# Changing a minibinder against elongation factor P

Target, bacterial elongation factor P: MRAGELKVGTFVEIENRIYEVVSFERQKIAQRQPHIKVKLKDTVSGRVIERTFVSSDEINAPDVLIRYANFVYKDKDQYVFMDTETYEEYRFTESQTEDIKDWFIEGIQFQIIVANGSPIAVRLPKVIEIEVIDTPPGVRGDTESGGSKPATLSNGVVIQVPLHIKKGDKIKVNPETREYIGRA

Starting binder, 65 residues: SDAELIRRLEKSIAEAEASEDLSPYADELETMRKEVIAAGDAVSNELRRRVDKGMLKAQRQRAAQ

In silico complex, binder last:
């Protein structure tokens, strides 16, 4: 693939290492091909590096397989997932999971990205069902927000929900965007 | 005590693992998993893995019925 096609979440292979694009910045240079400055997360170490490419640069895209797993426990500095079909364990470090670890709870089926027989990433599903454990009453006191209020989820994350949501309700959320989707 | 809990969990998981059909054990395995989580570092990683695997397998077998 060409460097100009990179986006957040793309996997690339550079010098036999697989990286995930976590951010990019396009730098337009007059009468020249654009440069792209990317932050790349090493899928093994979790370390982030920065590289600059010309948009026309060729970059390898690794072949990946999707597996599904549940979170089972934290083992010291590793988060352990179990494949729902094979019961194989997939282990990820704190560095590999820092941005999503609040969602490592029961009842969520995660995607495990496998490349060359090795797990390289764990990803949140687009929709989860989760319980609201605390939220204020739904009295309309803030007309600027269109009638939303904070709600604390069972994992401690706070999101904005409609006023009709009550403590104990099961709701659908997008964990990546932290957006309310609907009632479960 | 932790030693009594561990001995009981090991005995119970071994009994479940001896069965080809774990679906009757699904509720018991869920309870054992909660006990394993509550016990923290007192329970070995191997015992945790066995209980987690048993629970997942039992739930899948029950759902297939």
């Amino acid at each position: 693939m060409r460097a100009g096609e990179l986006k957040v979440g793309t996997f690339v292979e550079i010098e036999n290492r697989i990286y995930e694009v976590v951010s990019f910045e396009r730098q337009k240079i007059a009468q020249r091909q654009p440069h792209i400055k990317v932050k790349l997360k090493d899928t093994v170490s979790g370390r982030v590096i920065e590289r600059t490419f010309v948009s026309s640069d060729e970059i390898n895209a690794p072949d990946v397989l999707i597996r599904y797993a549940n979170f089972v426990y934290k083992d010291k500095d590793q988060y352990v997932f179990m494949d729902t079909e094979t019961y194989e364990e997939y282990r990820f470090t704190e560095s590999q999971t820092e941005d999503i670890k609040d969602w490592f709870i029961e009842g969520i089926q995660f995607q495990i990205i496998v490349a060359n027989g090795s797990p390289i990433a764990v990803r949140l599903p687009k929709v989860i069902e989760i319980e609201v454990i605390d939220t204020p009453p739904g009295v309309r006191g803030d007309t600027e927000s269109g009638g939303s209020k904070p709600a604390t989820l069972s994992n401690g994350v706070v999101i904005q929900v409609p006023l009709h949501i009550k403590k104990g309700d099961k709701i659908k959320v997008n964990p990546e965007t932290r957006e309310y989707i609907g009632r479960a | 005590s932790d030693a009594e809990l561990i001995r009981r969990l090991e005995k119970s998981i071994a009994e479940a693992e001896a069965s080809e059909d774990l679906s009757p054990y699904a509720d018991e395995l869920e309870t054992m998993r909660k006990e394993v989580i509550a016990a923290g570092d007192a329970v070995s990683n191997e015992l945790r893995r066995r209980v987690d695997k048993g629970m997942l397998k039992a739930q899948r077998q029950r759902a297939a019925q």

The target site spans strand residues Asn70, Val72, Tyr73, Lys74, Asp75, Met82, Asp83, Tyr87, Glu89, Arg91 and Gly107, and loop residues Thr84, Glu85 and Glu106. Every structure and binding verdict here is computed, not measured.

Swaps are always in the binder, and each mutant is compared with the working design, the best so far. Initially that is the starting binder, which has no reliable docked position.

## R33Q

Arg33, in helix 2, has no dependable contacts. What does neutral glutamine do there?

Result: The swap is expected to hurt. The binder still docks uncertainly, so contacts offer no explanation.

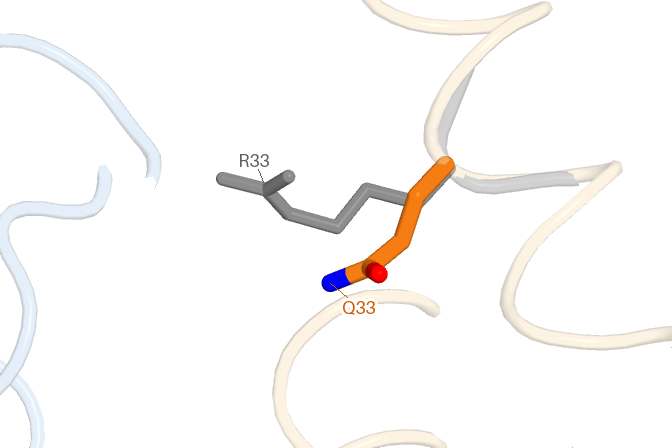
R33Q, with the old binder overlaid on the new pose and no target residue near enough to draw; close-ups show old side chains gray, new ones orange and target residues blue. Here and below, any dashes link polar atoms that lie close in one sampled model; the text counts only contacts that most of the models share.

## R33I

What if the same arginine becomes hydrophobic isoleucine?

Result: Predicted affinity decreases, again without a trustworthy pose. Arg33 stays.

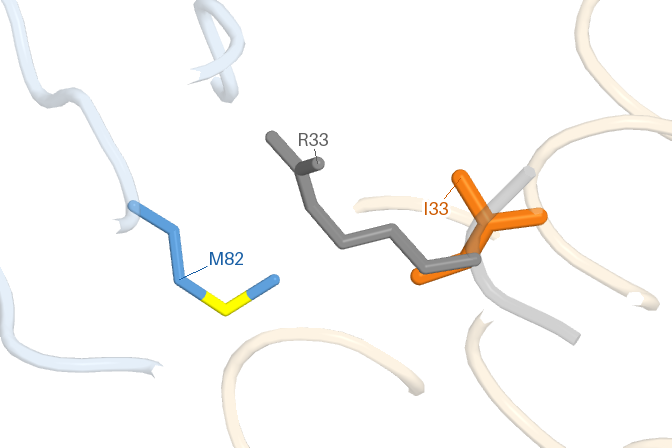
R33I and target Met82, with the old binder overlaid on the new pose.

## M32L

Met32, also in helix 2, has no established partner. Does branched leucine behave differently?

Result: Predicted binding is about the same and docking remains unresolved. The swap is not kept.

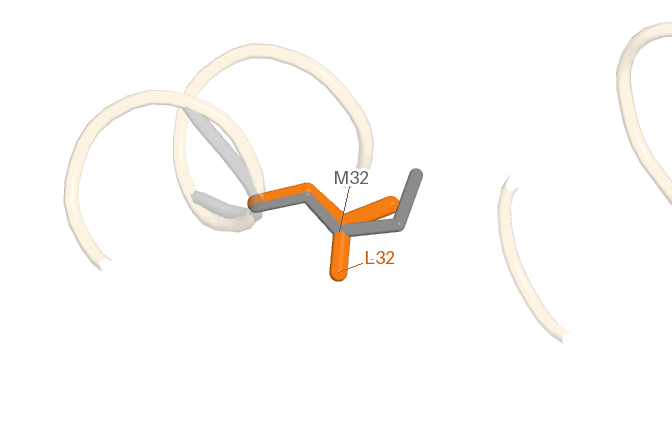
M32L, with the old binder overlaid on the new pose and no target residue within range.

## N45S

Asn45, in helix 3, likewise lacks reliable contacts. What happens with smaller serine?

Result: Expected affinity hardly moves, and no convincing pose emerges. Asn45 remains.

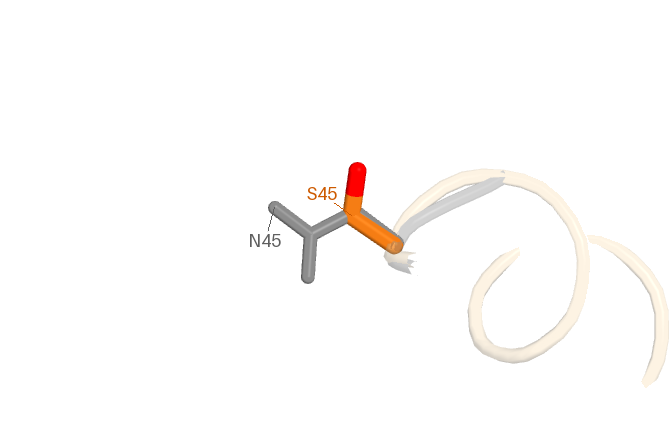
N45S, with the old binder overlaid on the new pose and no target residue nearby.

## D52V

Asp52, in helix 3, has no defined partner either. How does nonpolar valine compare?

Result: The swap is predicted to boost binding and joins the working design. The binder now docks credibly, with Val52 against target Val72. Burying a charge beside a hydrophobic side chain is costly, so removing it probably helps.

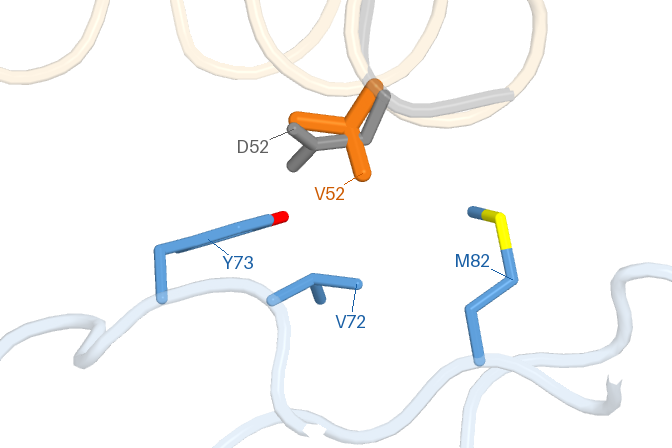
D52V with target Val72, Tyr73 and Met82.

## R48Y, R49S, L56F and K57P

Along helix 3, Arg48 touches target Tyr73, Arg49 touches Glu89, Leu56 meets Asn70 and Met82, and Lys57 rests on Tyr87. What follows from replacing them together?

Result: Predicted affinity decreases sharply, and reliable docking is lost. Proline may disrupt the helix, and losing positive charge may suit this acidic site poorly, but no swap can be singled out.

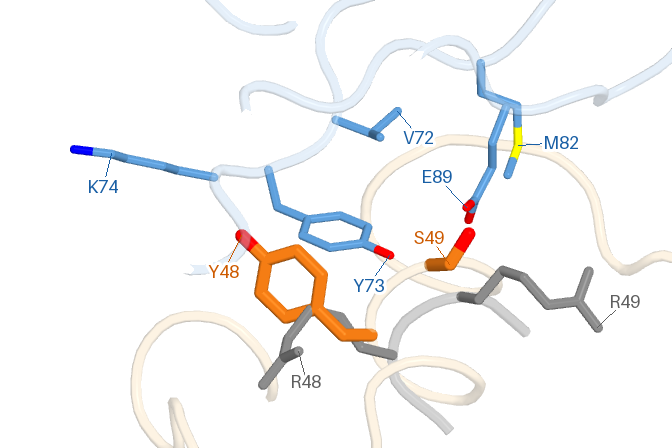
R48Y and R49S with target Val72, Tyr73, Lys74, Met82 and Glu89, the mutant overlaid on the earlier pose.

## V52N, K53R, L56V and R60S

Val52 touches target Val72, Lys53 meets Met82 and Tyr87, and Leu56 meets Asn70 and Met82. Arg60 lies against Glu85 and hydrogen-bonds to Thr84's backbone. How does this set fare?

Result: Predicted binding is essentially unchanged, and the working design stands. Asn52 touches Val72 and Met82, Arg53 keeps only Tyr87, Val56 meets Met82, Thr84 and Tyr87, and Ser60 merely grazes Thr84. Binder Arg33 gains a hydrogen bond to Val72's backbone, and Gln59 gains one to Asn70. Gains may offset losses. That asparagine is tolerated here suggests position 52 needs neutrality more than strict hydrophobicity.

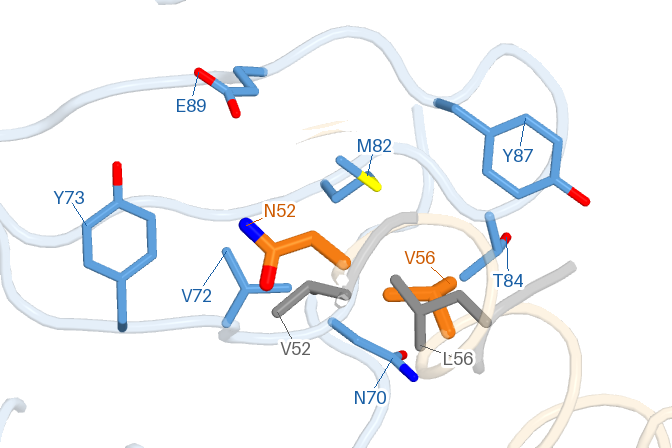
L56V and V52N with target Asn70, Val72, Tyr73, Met82, Thr84, Tyr87 and Glu89.

## Q59E

Gln59, in helix 3, makes no lasting target contact. Does a negative charge matter here?

Result: Predicted affinity increases greatly, and the swap is carried forward. Glu59 has no steady partner either. Elsewhere, binder Ile37 now meets target Glu106, Asn45 meets Tyr73, and Arg49 forms a salt bridge with Glu89, while Arg60 loses its hydrogen bond to Thr84. The effect seems indirect, perhaps through how the helix sits.

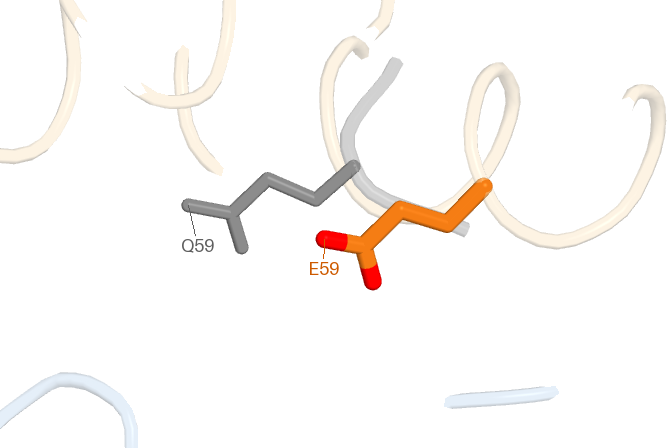
Q59E, with no target residue close enough to draw.

## R33M, I37K, N45K and R49K

Arg33 brushes target Asn70, Glu106 and Gly107, while Ile37, in helix 2, touches Glu106. Asn45 and Arg49 meet Tyr73, and Arg49 pairs with Glu89. What do methionine and these lysines do?

Result: Together they are expected to hurt badly. Met33 and Lys37 touch Glu106, and Lys45 keeps Tyr73 while adding a salt bridge to Asp75. Lys49 still pairs with Glu89 but trades Tyr73 for Met82, and binder Arg48 gains Val72. The contacts do not clearly explain the decline; an added salt bridge guarantees nothing.

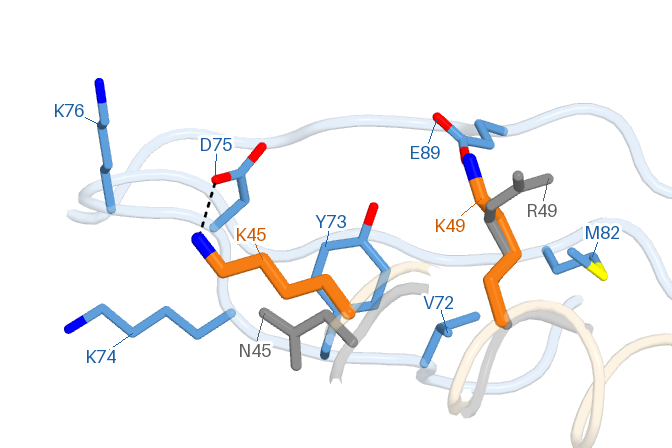
R49K and N45K with target Val72, Tyr73, Lys74, Asp75, Lys76, Met82 and Glu89.

## M32L in the docked binder

Met32 has no persistent target contact in the working design. Does leucine matter in this setting?

Result: The prediction is again about level, so Met32 stays. Leu32 also lacks a steady partner, which probably explains the indifference.

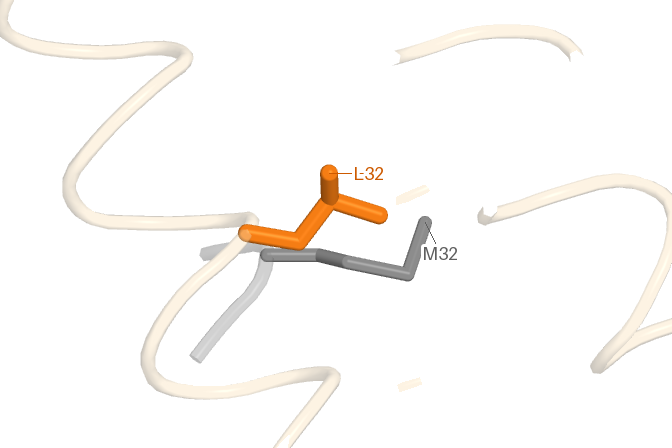
M32L, with no target residue within drawing range.

## N45A, R48S, K57I and R60Y

Asn45 and Arg48 lie against target Tyr73, Lys57 against Tyr87, and Arg60 against Glu85. How do uncharged replacements perform?

Result: The set is predicted to diminish binding severely, and docking becomes uncertain. Lost positive charge and shorter side chains near Tyr73 are plausible causes, though they cannot be separated.

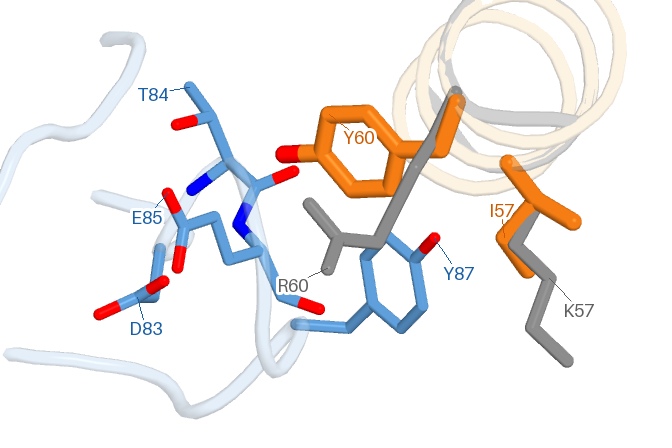
R60Y and K57I with target Asp83, Thr84, Glu85 and Tyr87, the mutant overlaid on the earlier pose.

## L56Y

Leu56 now nestles against target Met82, Thr84 and Tyr87. What does an aromatic ring do there?

Result: Predicted affinity decreases steeply. Tyr56 lies against Asn70 and Val72 instead. Binder Arg33 gains a salt bridge to Glu106 and Arg60 regains its Thr84 hydrogen bond, while Ile37 loses Glu106. The ring is probably too bulky for leucine's niche.

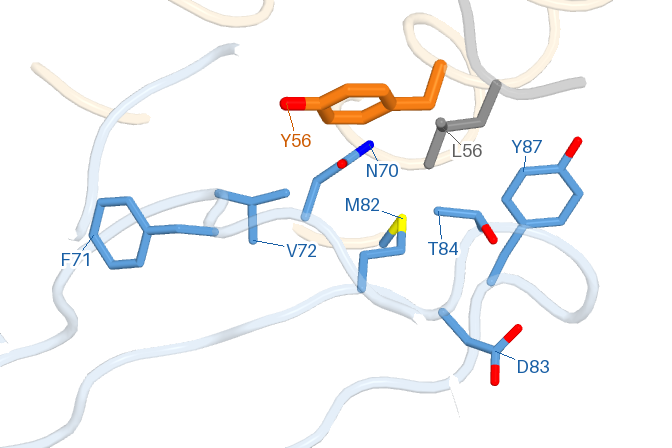
L56Y with target Asn70, Phe71, Val72, Met82, Asp83, Thr84 and Tyr87.

## R49K

Arg49 touches target Tyr73 and forms a salt bridge with Glu89. Is lysine, with the same charge, equivalent?

Result: This swap is expected to hurt. Lys49 touches Glu89 without a salt bridge and leaves Tyr73. The binder shifts: Ile37 and Val52 meet Tyr73, and Arg33 pairs with Glu106, while the Ile37–Glu106, Asn45–Tyr73 and Leu56–Thr84 contacts disappear. Both Lys49 mutants lose Tyr73 at this position, suggesting that arginine's longer, broader side chain better spans ring and acid.

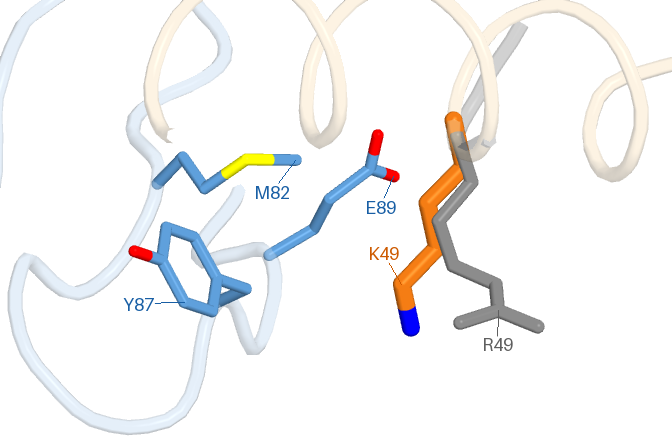
R49K with target Met82, Tyr87 and Glu89, the old binder overlaid on the new pose.

## M32L, R33Q, D41G and R62K

Arg33 skims target Asn70, Glu106 and Gly107. Met32, loop residue Asp41 and helix 3's Arg62 have no steady partners. What comes of changing these peripheral positions?

Result: The combination is predicted to boost binding and becomes the working design. Gln33 only grazes Gly107, and the others still make no lasting contact. Glycine might ease the loop's turn, but contacts do not explain the gain and no swap earns individual credit. R33Q alone was unfavorable in the starting binder, so context may matter.

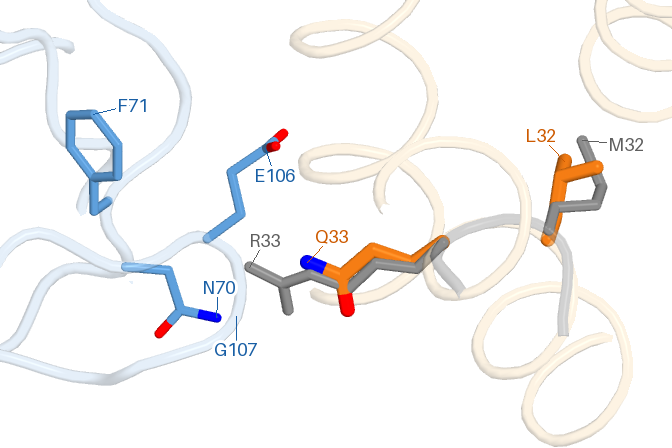
R33Q and M32L with target Asn70, Phe71, Glu106 and Gly107.

## K53A

Lys53 lies across target Met82 and Tyr87. What happens when it shrinks to alanine?

Result: Predicted affinity decreases, so lysine stays. Ala53 keeps Met82 but loses Tyr87. A long side chain, like lysine or the earlier arginine, seems necessary to reach that ring.

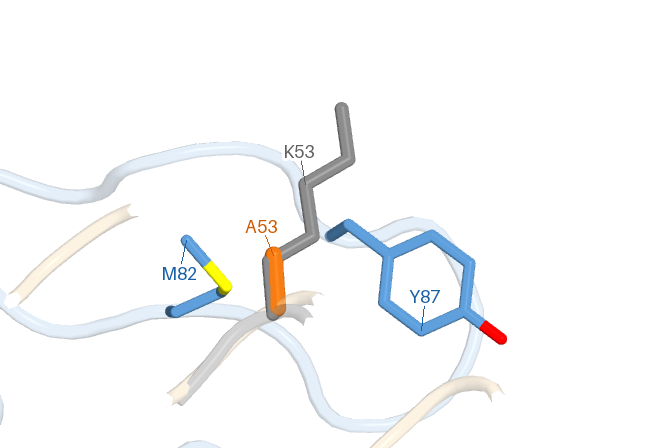
K53A with target Met82 and Tyr87.

## R48K, V52T, L56N and R60L

Arg48 touches target Tyr73 and now pairs with Glu106. Val52 meets Val72 and Met82, Leu56 meets Met82, Thr84 and Tyr87, and Arg60 touches Glu85. How do these replacements compare?

Result: They are predicted to diminish binding greatly. Lys48 keeps Tyr73 but loses the salt bridge, Thr52 adds Asn70, and Leu60 still touches Glu85. Asn56 hydrogen-bonds to Asn70 but leaves Met82. The lost ion pair and a more polar center may both contribute.

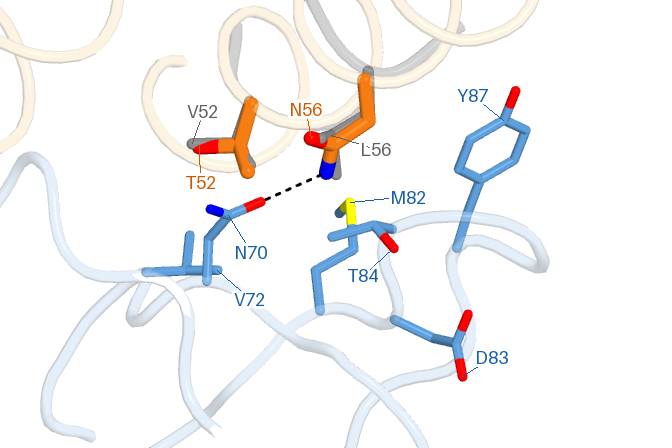
L56N and V52T with target Asn70, Val72, Met82, Asp83, Thr84 and Tyr87.

## What this target wants

The best design carries M32L, R33Q, D41G, D52V, Q59E and R62K. It docks confidently, and its predicted binding far exceeds the starting binder's.

Final sequence: SDAELIRRLEKSIAEAEASEDLSPYADELETLQKEVIAAGGAVSNELRRRVVKGMLKAERQKAAQ

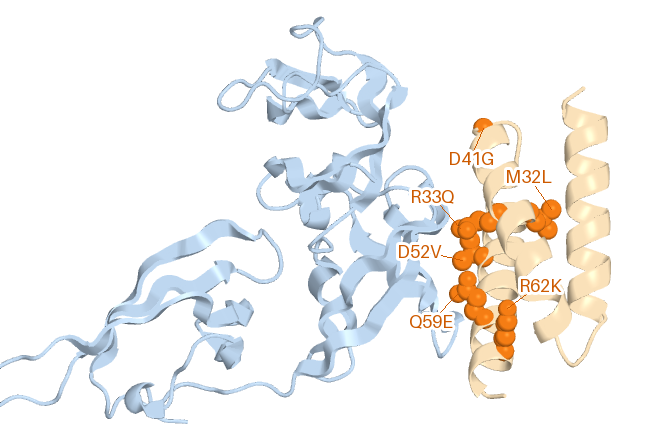
The final complex, with the target pale blue, the binder pale orange and side chains that differ from the start as orange spheres.

The predictions favor an interface carried by helix 3. At its center, a compact, uncharged residue at 52 covers target Val72 and Met82, while a medium aliphatic residue at 56 fits against Met82, Thr84 and Tyr87.

Around these, they favor long, basic side chains. Binder Arg49 hydrogen-bonds to Tyr73, touches Met82 and pairs with Glu89, despite the like charge of target Arg91 nearby. Lys53 reaches Met82 and Tyr87. Less certainly, since they change only in groups, Arg48 suits Tyr73 and Glu106, Lys57 suits Tyr87, and Arg60 suits Glu85. Ile37 and Asn45 add contacts with Glu106 and Tyr73, and Glu59 is strongly favored without a steady partner.

The predictions disfavor aspartate at 52, aromatic bulk at 56, lysine at 49, alanine at 53, and stripping several positive charges from the binding face together.